# An antibody on a Salegentibacter peptidoglycan-binding domain

The surface this antibody Fv covers is a patch of helices and loops, part hydrophobic and part charged, on a peptidoglycan-binding domain-containing protein from Salegentibacter. None of these binders has been made or assayed, so every structure and binding effect is a prediction.

Target: MPTTKISFSKKILKRGDTGEDVVYLQDALKILDFDCGTSDGKFGPMTERALKEFQATNMDLAVTGIFDKDSRENMANVLNSD

Starting antibody: VH: EVQLVESGGGLIQPGGSLRLSCVVSGFTRKIPVVSWIRQAPGKGLEWVSVITLNGGTAYADSVKGRFTISRDSSQNTLYLQMNSLRAEDTAVYYCARLKSYKNAWGQGTLVTVSS VL: DIQMTQSPSPLSASVGDRVTITCQASQDVNGFLNWYQQKPGKAPKLLIHDADILKAGVPSRFSGSGSGTDFTFTISSLQPEDIATYYCQQYYSVSTTFGGGTKVEIK

A model of the two together, with the target as the first chain:
Amino acid sequence: MPTTKISFSKKILKRGDTGEDVVYLQDALKILDFDCGTSDGKFGPMTERALKEFQATNMDLAVTGIFDKDSRENMANVLNSD
Amino acid sequence: EVQLVESGGGLIQPGGSLRLSCVVSGFTRKIPVVSWIRQAPGKGLEWVSVITLNGGTAYADSVKGRFTISRDSSQNTLYLQMNSLRAEDTAVYYCARLKSYKNAWGQGTLVTVSS
Amino acid sequence: DIQMTQSPSPLSASVGDRVTITCQASQDVNGFLNWYQQKPGKAPKLLIHDADILKAGVPSRFSGSGSGTDFTFTISSLQPEDIATYYCQQYYSVSTTFGGGTKVEIK
Repeated sequence: MPTTKISFSKKILKRGDTGEDVVYLQDALKILDFDCGTSDGKFGPMTERALKEFQATNMDLAVTGIFDKDSRENMANVLNSD
Repeated sequence: EVQLVESGGGLIQPGGSLRLSCVVSGFTRKIPVVSWIRQAPGKGLEWVSVITLNGGTAYADSVKGRFTISRDSSQNTLYLQMNSLRAEDTAVYYCARLKSYKNAWGQGTLVTVSS
Repeated sequence: DIQMTQSPSPLSASVGDRVTITCQASQDVNGFLNWYQQKPGKAPKLLIHDADILKAGVPSRFSGSGSGTDFTFTISSLQPEDIATYYCQQYYSVSTTFGGGTKVEIK
């Protein structure tokens, strides 16, 4: 089954950010079963908590709630590994 | 809802080997992170091992070098290979999803290590 | 590994008493803390997640509080069906360690 590789923009995302990049993050978190509520493009407390939970499931990520380069690459790798 | 079913427990002599299985169902796309937890008779809960979403593994010091966790995504199953078993490994072994509100536990499988 | 120190163990109380169990982590766990109830012969049952969030369907007499390294679990009015062993568990790290447990008995 062909799968399009998922990639994220290189923008660092954190509490308070808004936009389409945040929607992509929120959708990815939900695919991985981390509850951030509605994908509304607003990086709020639920998105921050869900991201922290994702980071805590990985040995190589700091649990910051910030969607940095390491978190982005790790999440893309997980989403693209089938 | 995620559901977990352990199997493979039994009676084994010291130095022997067993492989435990944990069949996972009810997830949407990816097998969630599932840990092995054990409980010796009359004792508390002890974390044993985990395999992460990216395939990284971690073990309790008491089992390092003897136990190996693995995941077969095609069969939706996690395994715990237990080698060089000792009497102190006697316990009910659970597989469990321990993160957040989507917490789930299997029913447990008994491993008895006795001569 | 993050060590979890739980007290008291054991605990006896009368029906209707307020019961308090504490849990101390060896480092800040960022509120990633669960409380479980376990009855003999059964798998643990989650009562509280994220330190203070009551799981749906769990009676309101159960509550949790705390932050950083220090956490508290409370039963506001002990009932006979609350006889069980209670465990805290951190899930901040991949090695999701447990407290030693508190067996609660009716006096």

Numbering is sequential along each chain. Binder residues are marked VH or VL, and unmarked residues are the target's. Each candidate is compared with the reference, the best design so far.

## Around Thr57 and Lys52

Problem: VL Val94 rests against Thr57 and Met59. Would V94P be worth keeping for binding?

Solution: Not especially; predicted binding barely changes, and the reference stays. Proline keeps Met59 but leaves Thr57, suggesting that this Thr57 contact is dispensable.

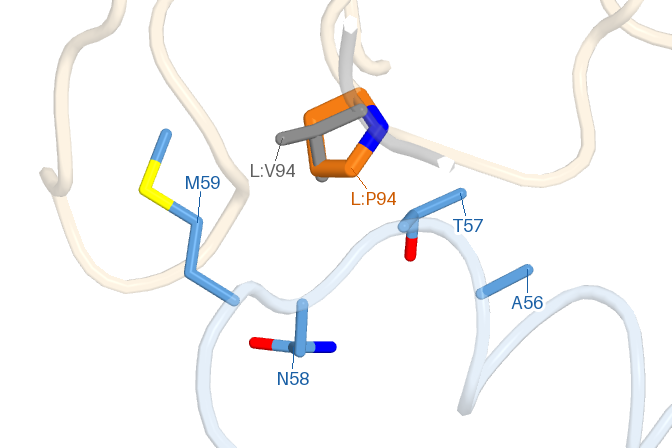
VL V94P near Thr57 and Met59, with the old side chain gray, the new one orange and target residues blue. The close-ups each come from a single predicted structure, whose polar contacts are dashed; a bond that most other predictions lack is treated as absent in the text.

Problem: VH Val33 also touches Thr57. Does V33A lose or gain affinity?

Solution: It gains predicted affinity and joins the reference. Alanine still reaches Thr57, while VH Thr28 gains hydrogen bonds to Asp33 and VH Arg97 loses its salt bridge there. The smaller side chain may let the loop settle better.

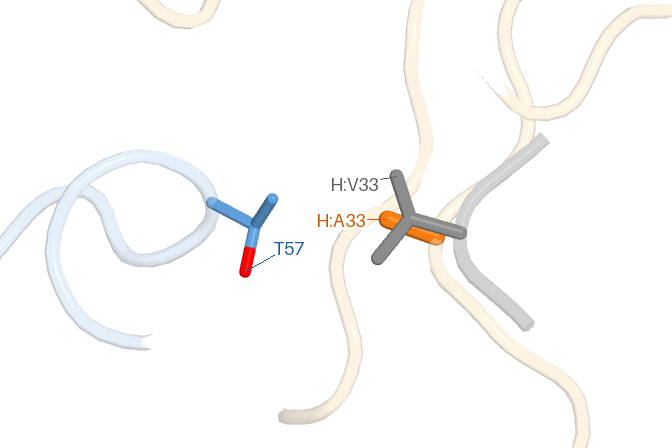
VH V33A beside Thr57.

Problem: VH Ala33 touches Thr57, VL Asn30 hydrogen-bonds to Lys52, and VL Phe32 lies against Lys52, Glu53, Ala56 and Val63. Do VH A33T, VL N30E and VL F32Q together make the binder less effective?

Solution: Yes, far less effective in the prediction, which finds no reliable binding arrangement. Losing the broad aromatic contact is a plausible cause, but no substitution is isolated.

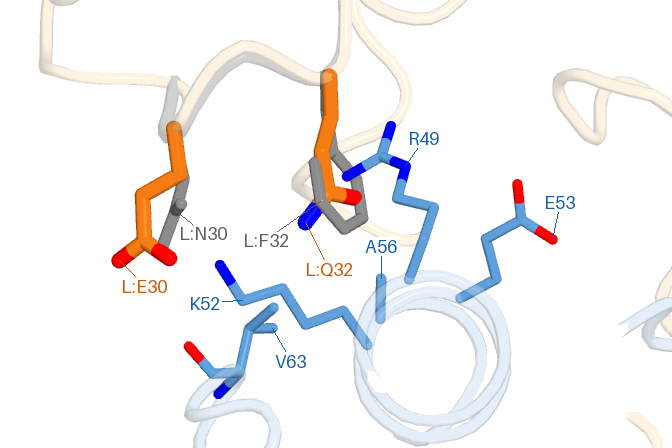
VL F32Q and N30E, overlaid on the reference pose near Arg49, Lys52 and Val63.

Problem: VH Ile31 has no persistent target contact. Does I31F tend to improve or spoil binding?

Solution: It tends to spoil predicted binding. Phenylalanine finds no partner either, and VH Thr28 loses Ile31 and its backbone hydrogen bond to Asp33. The effect seems indirect, perhaps through loop shape.

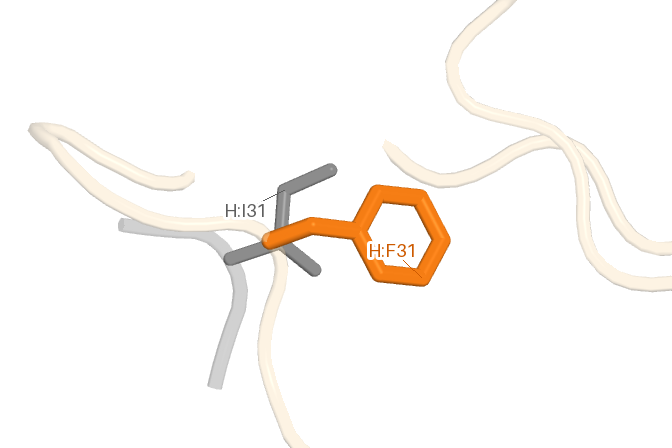
VH I31F, with no target residue near enough to show.

## From Met59 to the acidic loop

Problem: VH Thr52 sits against Thr57 and Met59. Would T52R be worth adopting?

Solution: No, predicted binding declines sharply, and the model cannot place the antibody reliably. A long, charged side chain probably fits this largely uncharged spot poorly.

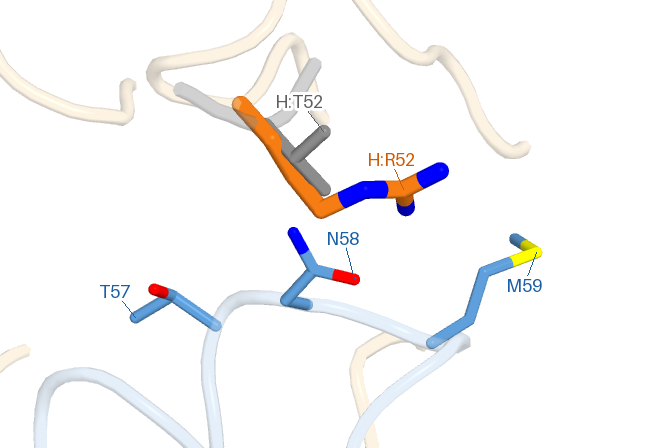
VH T52R near Thr57, Asn58 and Met59.

Problem: VH Arg97 touches Asp33 and hydrogen-bonds to its backbone. Does R97I gain or lose affinity?

Solution: It loses a great deal of predicted affinity. Isoleucine cannot donate that bond and makes no lasting contact, and VH Thr28 also lets go of Asp33. Other residues move against Asp33, but apparently cannot replace the polar network.

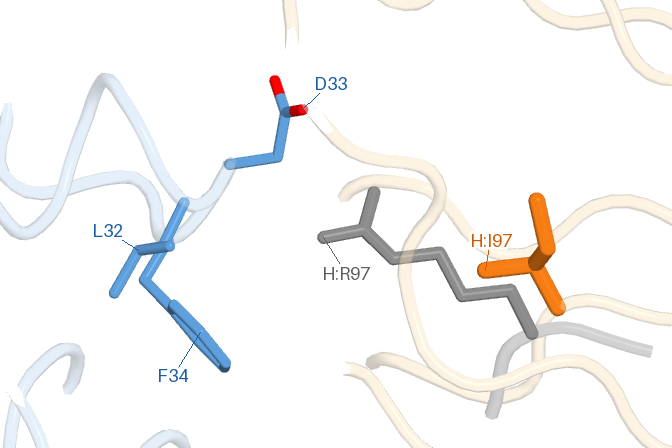
VH R97I near Leu32, Asp33 and Phe34.

Problem: VL Gly31 has no regular partner, VL Phe32 covers Lys52, Glu53, Ala56 and Val63, and VL Val94 touches Met59. Do VL G31N, F32Y and V94L weaken the binder?

Solution: Yes, it is predicted to be less effective. Asparagine adds no stable contact, leucine keeps Met59, and tyrosine retains only Lys52 and Val63. That narrower coverage may contribute.

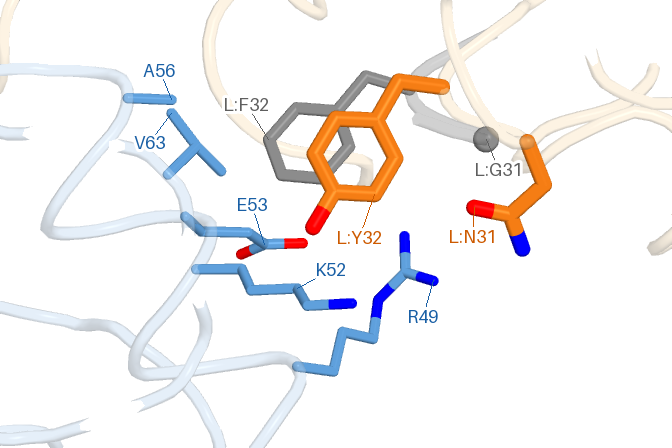
VL F32Y and G31N near Arg49, Lys52 and Val63.

Problem: VH Phe27 grazes Asp33, VH Ser100 hydrogen-bonds to Glu53, and VL Phe32 lies on the same helix. Do VH F27Y, VH S100Y and VL F32W improve or spoil binding?

Solution: They spoil predicted binding badly, leaving no dependable pose. Every replacement is larger, so crowding is plausible, though its source is unknown.

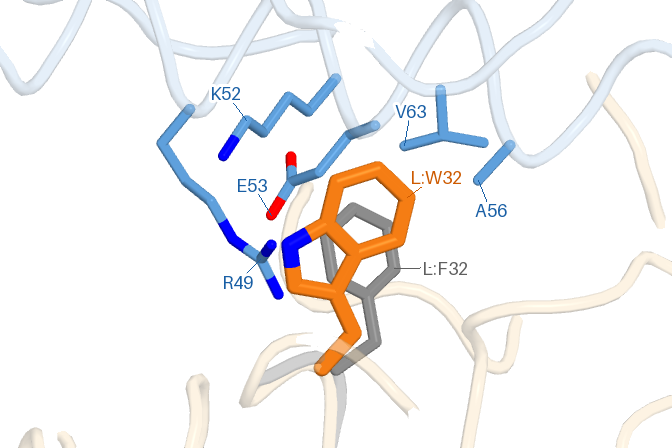
VL F32W, overlaid on the reference pose near Lys52, Glu53 and Ala56.

Problem: VH Thr28 touches Ile31 and, like VH Arg97, hydrogen-bonds to Asp33, while VL Val94 touches Met59. Are VH T28Y, VH R97K and VL V94S worth keeping?

Solution: No, computed binding declines. Tyrosine keeps only Ile31, lysine just brushes Asp33, and serine hardly reaches Met59. VH Ser100 also releases Glu53. The lost hydrogen bonds probably matter, and positive charge alone does not preserve arginine's contact.

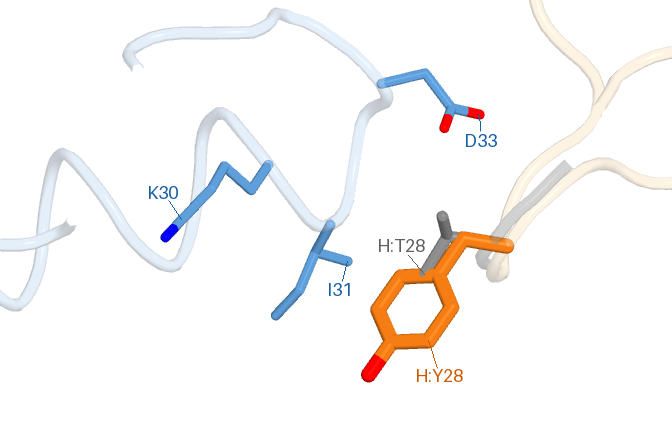
VH T28Y near Lys30, Ile31 and Asp33.

## Under the VH loops

Problem: VH Lys99 only skims Phe34 and Glu53. Does K99Y lose or gain affinity?

Solution: It gains predicted affinity and is carried forward. Tyrosine packs against Thr57, and its rigid ring probably fills space that the flexible lysine used poorly.

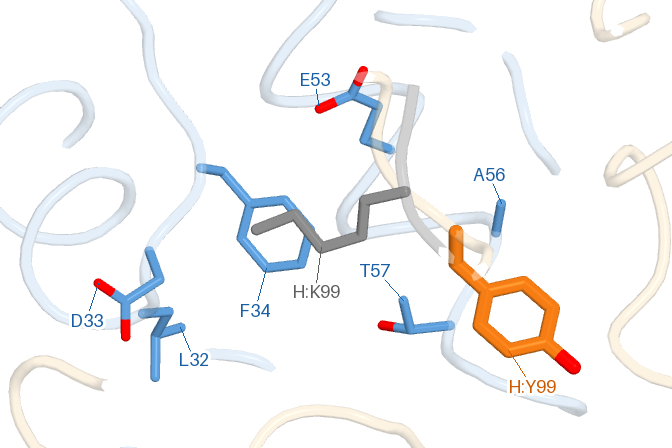
VH K99Y among Phe34, Glu53 and Thr57.

Problem: VH Tyr101 lies against Asp35 and hydrogen-bonds to it, while its backbone bonds to Glu53. Does Y101K make the binder less effective?

Solution: Yes, less effective as modelled. Lysine forms a salt bridge with Asp35, but VH Lys102 loses its own, and the bond to Glu53 disappears. The charge pairing seems merely to move between neighbours.

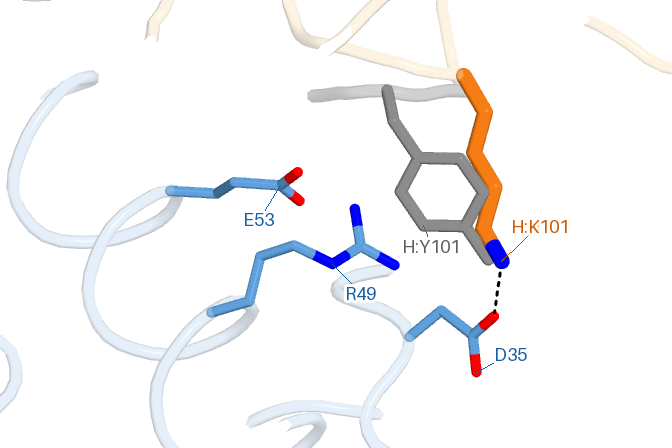
VH Y101K near Asp35, Arg49 and Glu53.

Problem: VH Lys30 lies along Leu32 and Leu79 and hydrogen-bonds to the Ser81 backbone. Does K30S improve or spoil binding?

Solution: It greatly spoils predicted binding. Serine scarcely reaches Leu32 and Val78, and VH Lys102 loses Asp35. In this reference, lysine's long stem and amine appear to secure the edge of the interface.

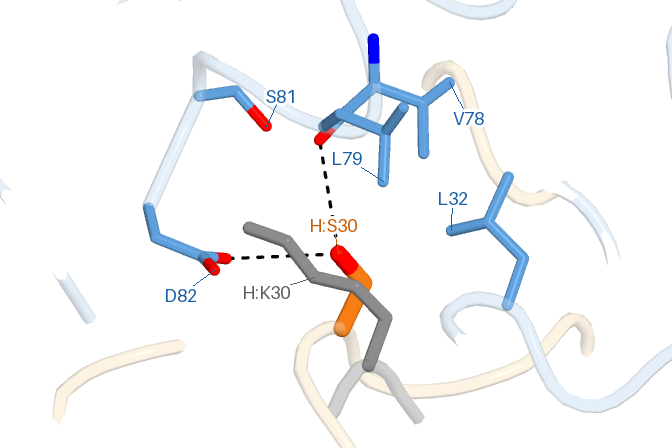
VH K30S near Leu32, Leu79 and Ser81.

Problem: VH Thr28 holds Ile31 and Asp33, VH Asn54 brushes Asn58, Asn74 and Val78, and VL Phe32 covers Lys52, Ala56 and Val63. Are VH T28K, VH N54Y and VL F32E worth adopting?

Solution: No, predicted binding falls steeply, and no convincing complex emerges. Removing both the threonine hydroxyl and the aromatic ring could explain this, but their effects cannot be separated.

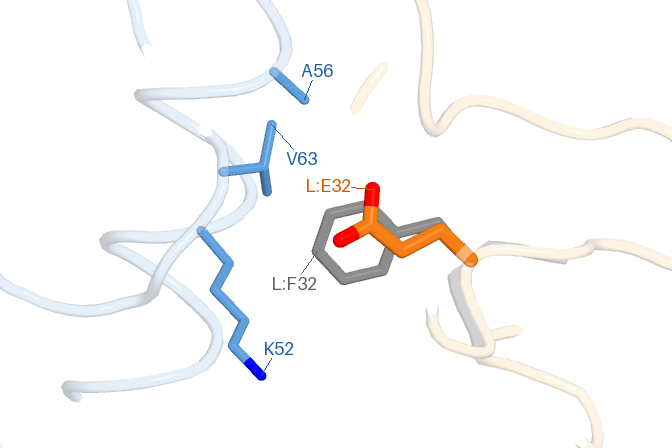
VL F32E, overlaid on the reference pose near Lys52, Ala56 and Val63.

## Around Ala56, Thr57 and Met59

Problem: VH Thr52 and VL Val94 both touch Thr57 and Met59, and VL Tyr91 grazes Ala56. Do VH T52S, VL Y91L and VL V94D gain or lose affinity?

Solution: They lose predicted affinity. Serine makes only glancing contacts, leucine still grazes Ala56, and aspartate keeps only Met59. VH Tyr101 loses its hydrogen bonds too. Thinner nonpolar packing may be partly responsible.

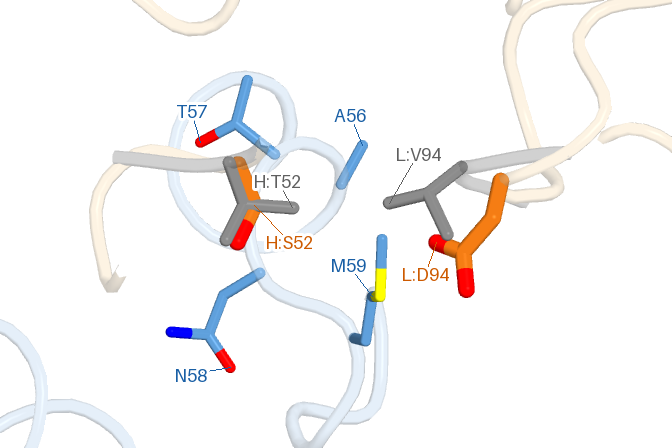
VL V94D and VH T52S near Thr57 and Met59.

Problem: VH Thr52 remains against Thr57 and Met59. Does T52Y make the binder less effective?

Solution: Yes, much less effective in the model. Tyrosine touches the same residues while VL Val94 loses Thr57, which hardly explains so large a drop. Together with the arginine result, it suggests limited room.

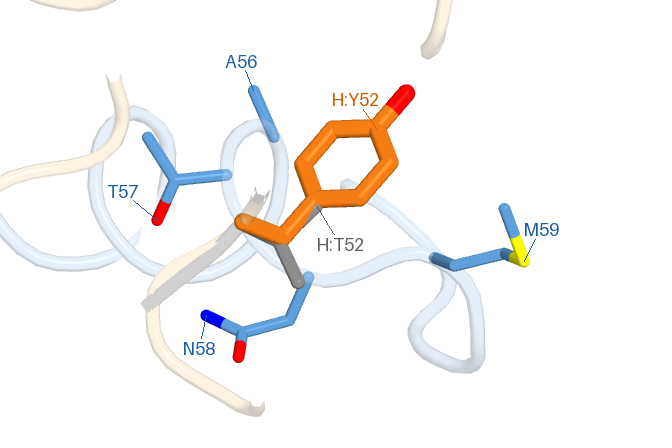
VH T52Y near Thr57, Asn58 and Met59.

Problem: VH Tyr99 packs against Thr57. Does Y99R improve or spoil binding?

Solution: It tends to spoil predicted binding. Arginine reaches Ala56 and Thr57 and hydrogen-bonds to the Ala56 backbone, but contacts from VH Thr28, VH Ala33 and VH Tyr101 lapse. This site seems to prefer a ring to either long, positive side chain.

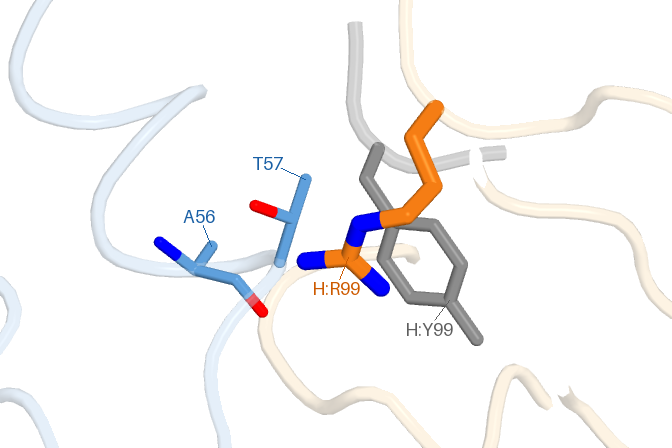
VH Y99R beside Ala56 and Thr57.

## The edges of the interface

Problem: VH Ile31 and VL Asn30 now lack persistent partners, and VL Val94 touches Thr57 and Met59. Would VH I31F, VL N30D and VL V94P be worth keeping together?

Solution: Yes, predicted binding improves, and this candidate becomes the reference. Aspartate forms salt bridges with Arg49 and Lys52, proline keeps Met59, and phenylalanine still has no steady partner. The charge pairing is a likely contributor, since I31F alone hurt and V94P alone changed little. However, those results came from earlier references, and N30D is never isolated.

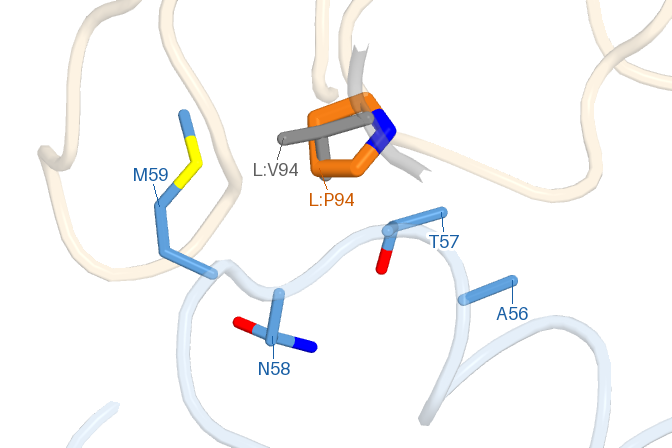
VL V94P near Ala56, Thr57 and Met59.

Problem: VH Lys30 holds Leu32, Leu79 and Ser81, VH Tyr101 covers Asp33, Phe34 and Asp35, and the VL Gly31 backbone bonds to Arg49. Do VH K30S, VH Y101S and VL G31D gain or lose affinity?

Solution: Neither, by prediction, so the reference stays. Both serines give up most or all of those contacts, but aspartate forms a salt bridge with Arg49 and VH Arg97 regains one with Asp33. These gains may offset the losses, so the cost of K30S seems to depend on context.

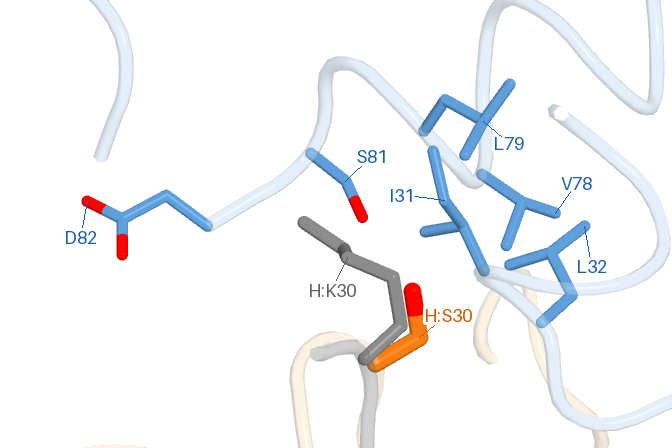
VH K30S near Leu32, Val78 and Leu79.

## What the target wants

The best design carries VH I31F, V33A and K99Y with VL N30D and V94P. It is predicted to bind far better than the starting antibody, with a confidently modelled interface.

Final antibody: VH: EVQLVESGGGLIQPGGSLRLSCVVSGFTRKFPAVSWIRQAPGKGLEWVSVITLNGGTAYADSVKGRFTISRDSSQNTLYLQMNSLRAEDTAVYYCARLYSYKNAWGQGTLVTVSS VL: DIQMTQSPSPLSASVGDRVTITCQASQDVDGFLNWYQQKPGKAPKLLIHDADILKAGVPSRFSGSGSGTDFTFTISSLQPEDIATYYCQQYYSPSTTFGGGTKVEIK

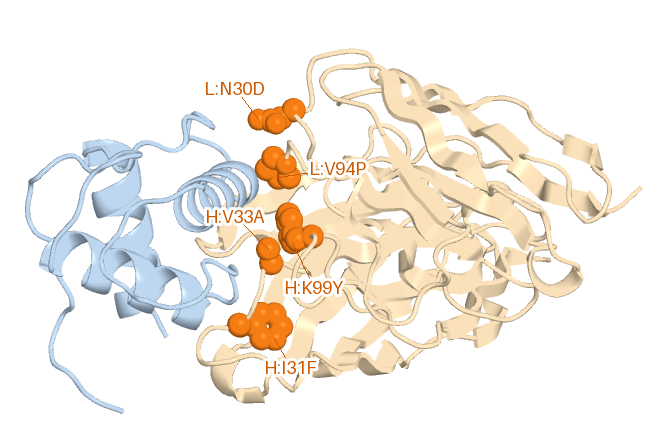
The final complex, with the target pale blue, the binder pale orange and side chains that differ from the start as orange spheres.

At the acidic loop, the predictions favor hydrogen bonds to Asp33 from VH Thr28 and VH Arg97, with VH Tyr101 and VH Lys102 alongside. Nearby, VH Lys30 reaches Leu32 and Leu79, and VH Leu53, never varied, covers hydrophobic Phe34, Phe54 and Val78.

Around Thr57 and Met59, they favor a small alanine at VH 33, a compact threonine at VH 52, an aromatic tyrosine at VH 99, and valine or proline at VL 94.

Arg49 and Lys52 appear to welcome aspartate from VL 30 and VL 50, beside the ring of VL Phe32. Every candidate replacing that ring fares worse, though always with other substitutions present.

The predictions argue against bulk at VH 52, isoleucine at VH 97, positive side chains at VH 99 or VH 101, and shortening VH Lys30 without compensation. A new salt bridge or hydrogen bond may not help if neighbouring contacts are lost.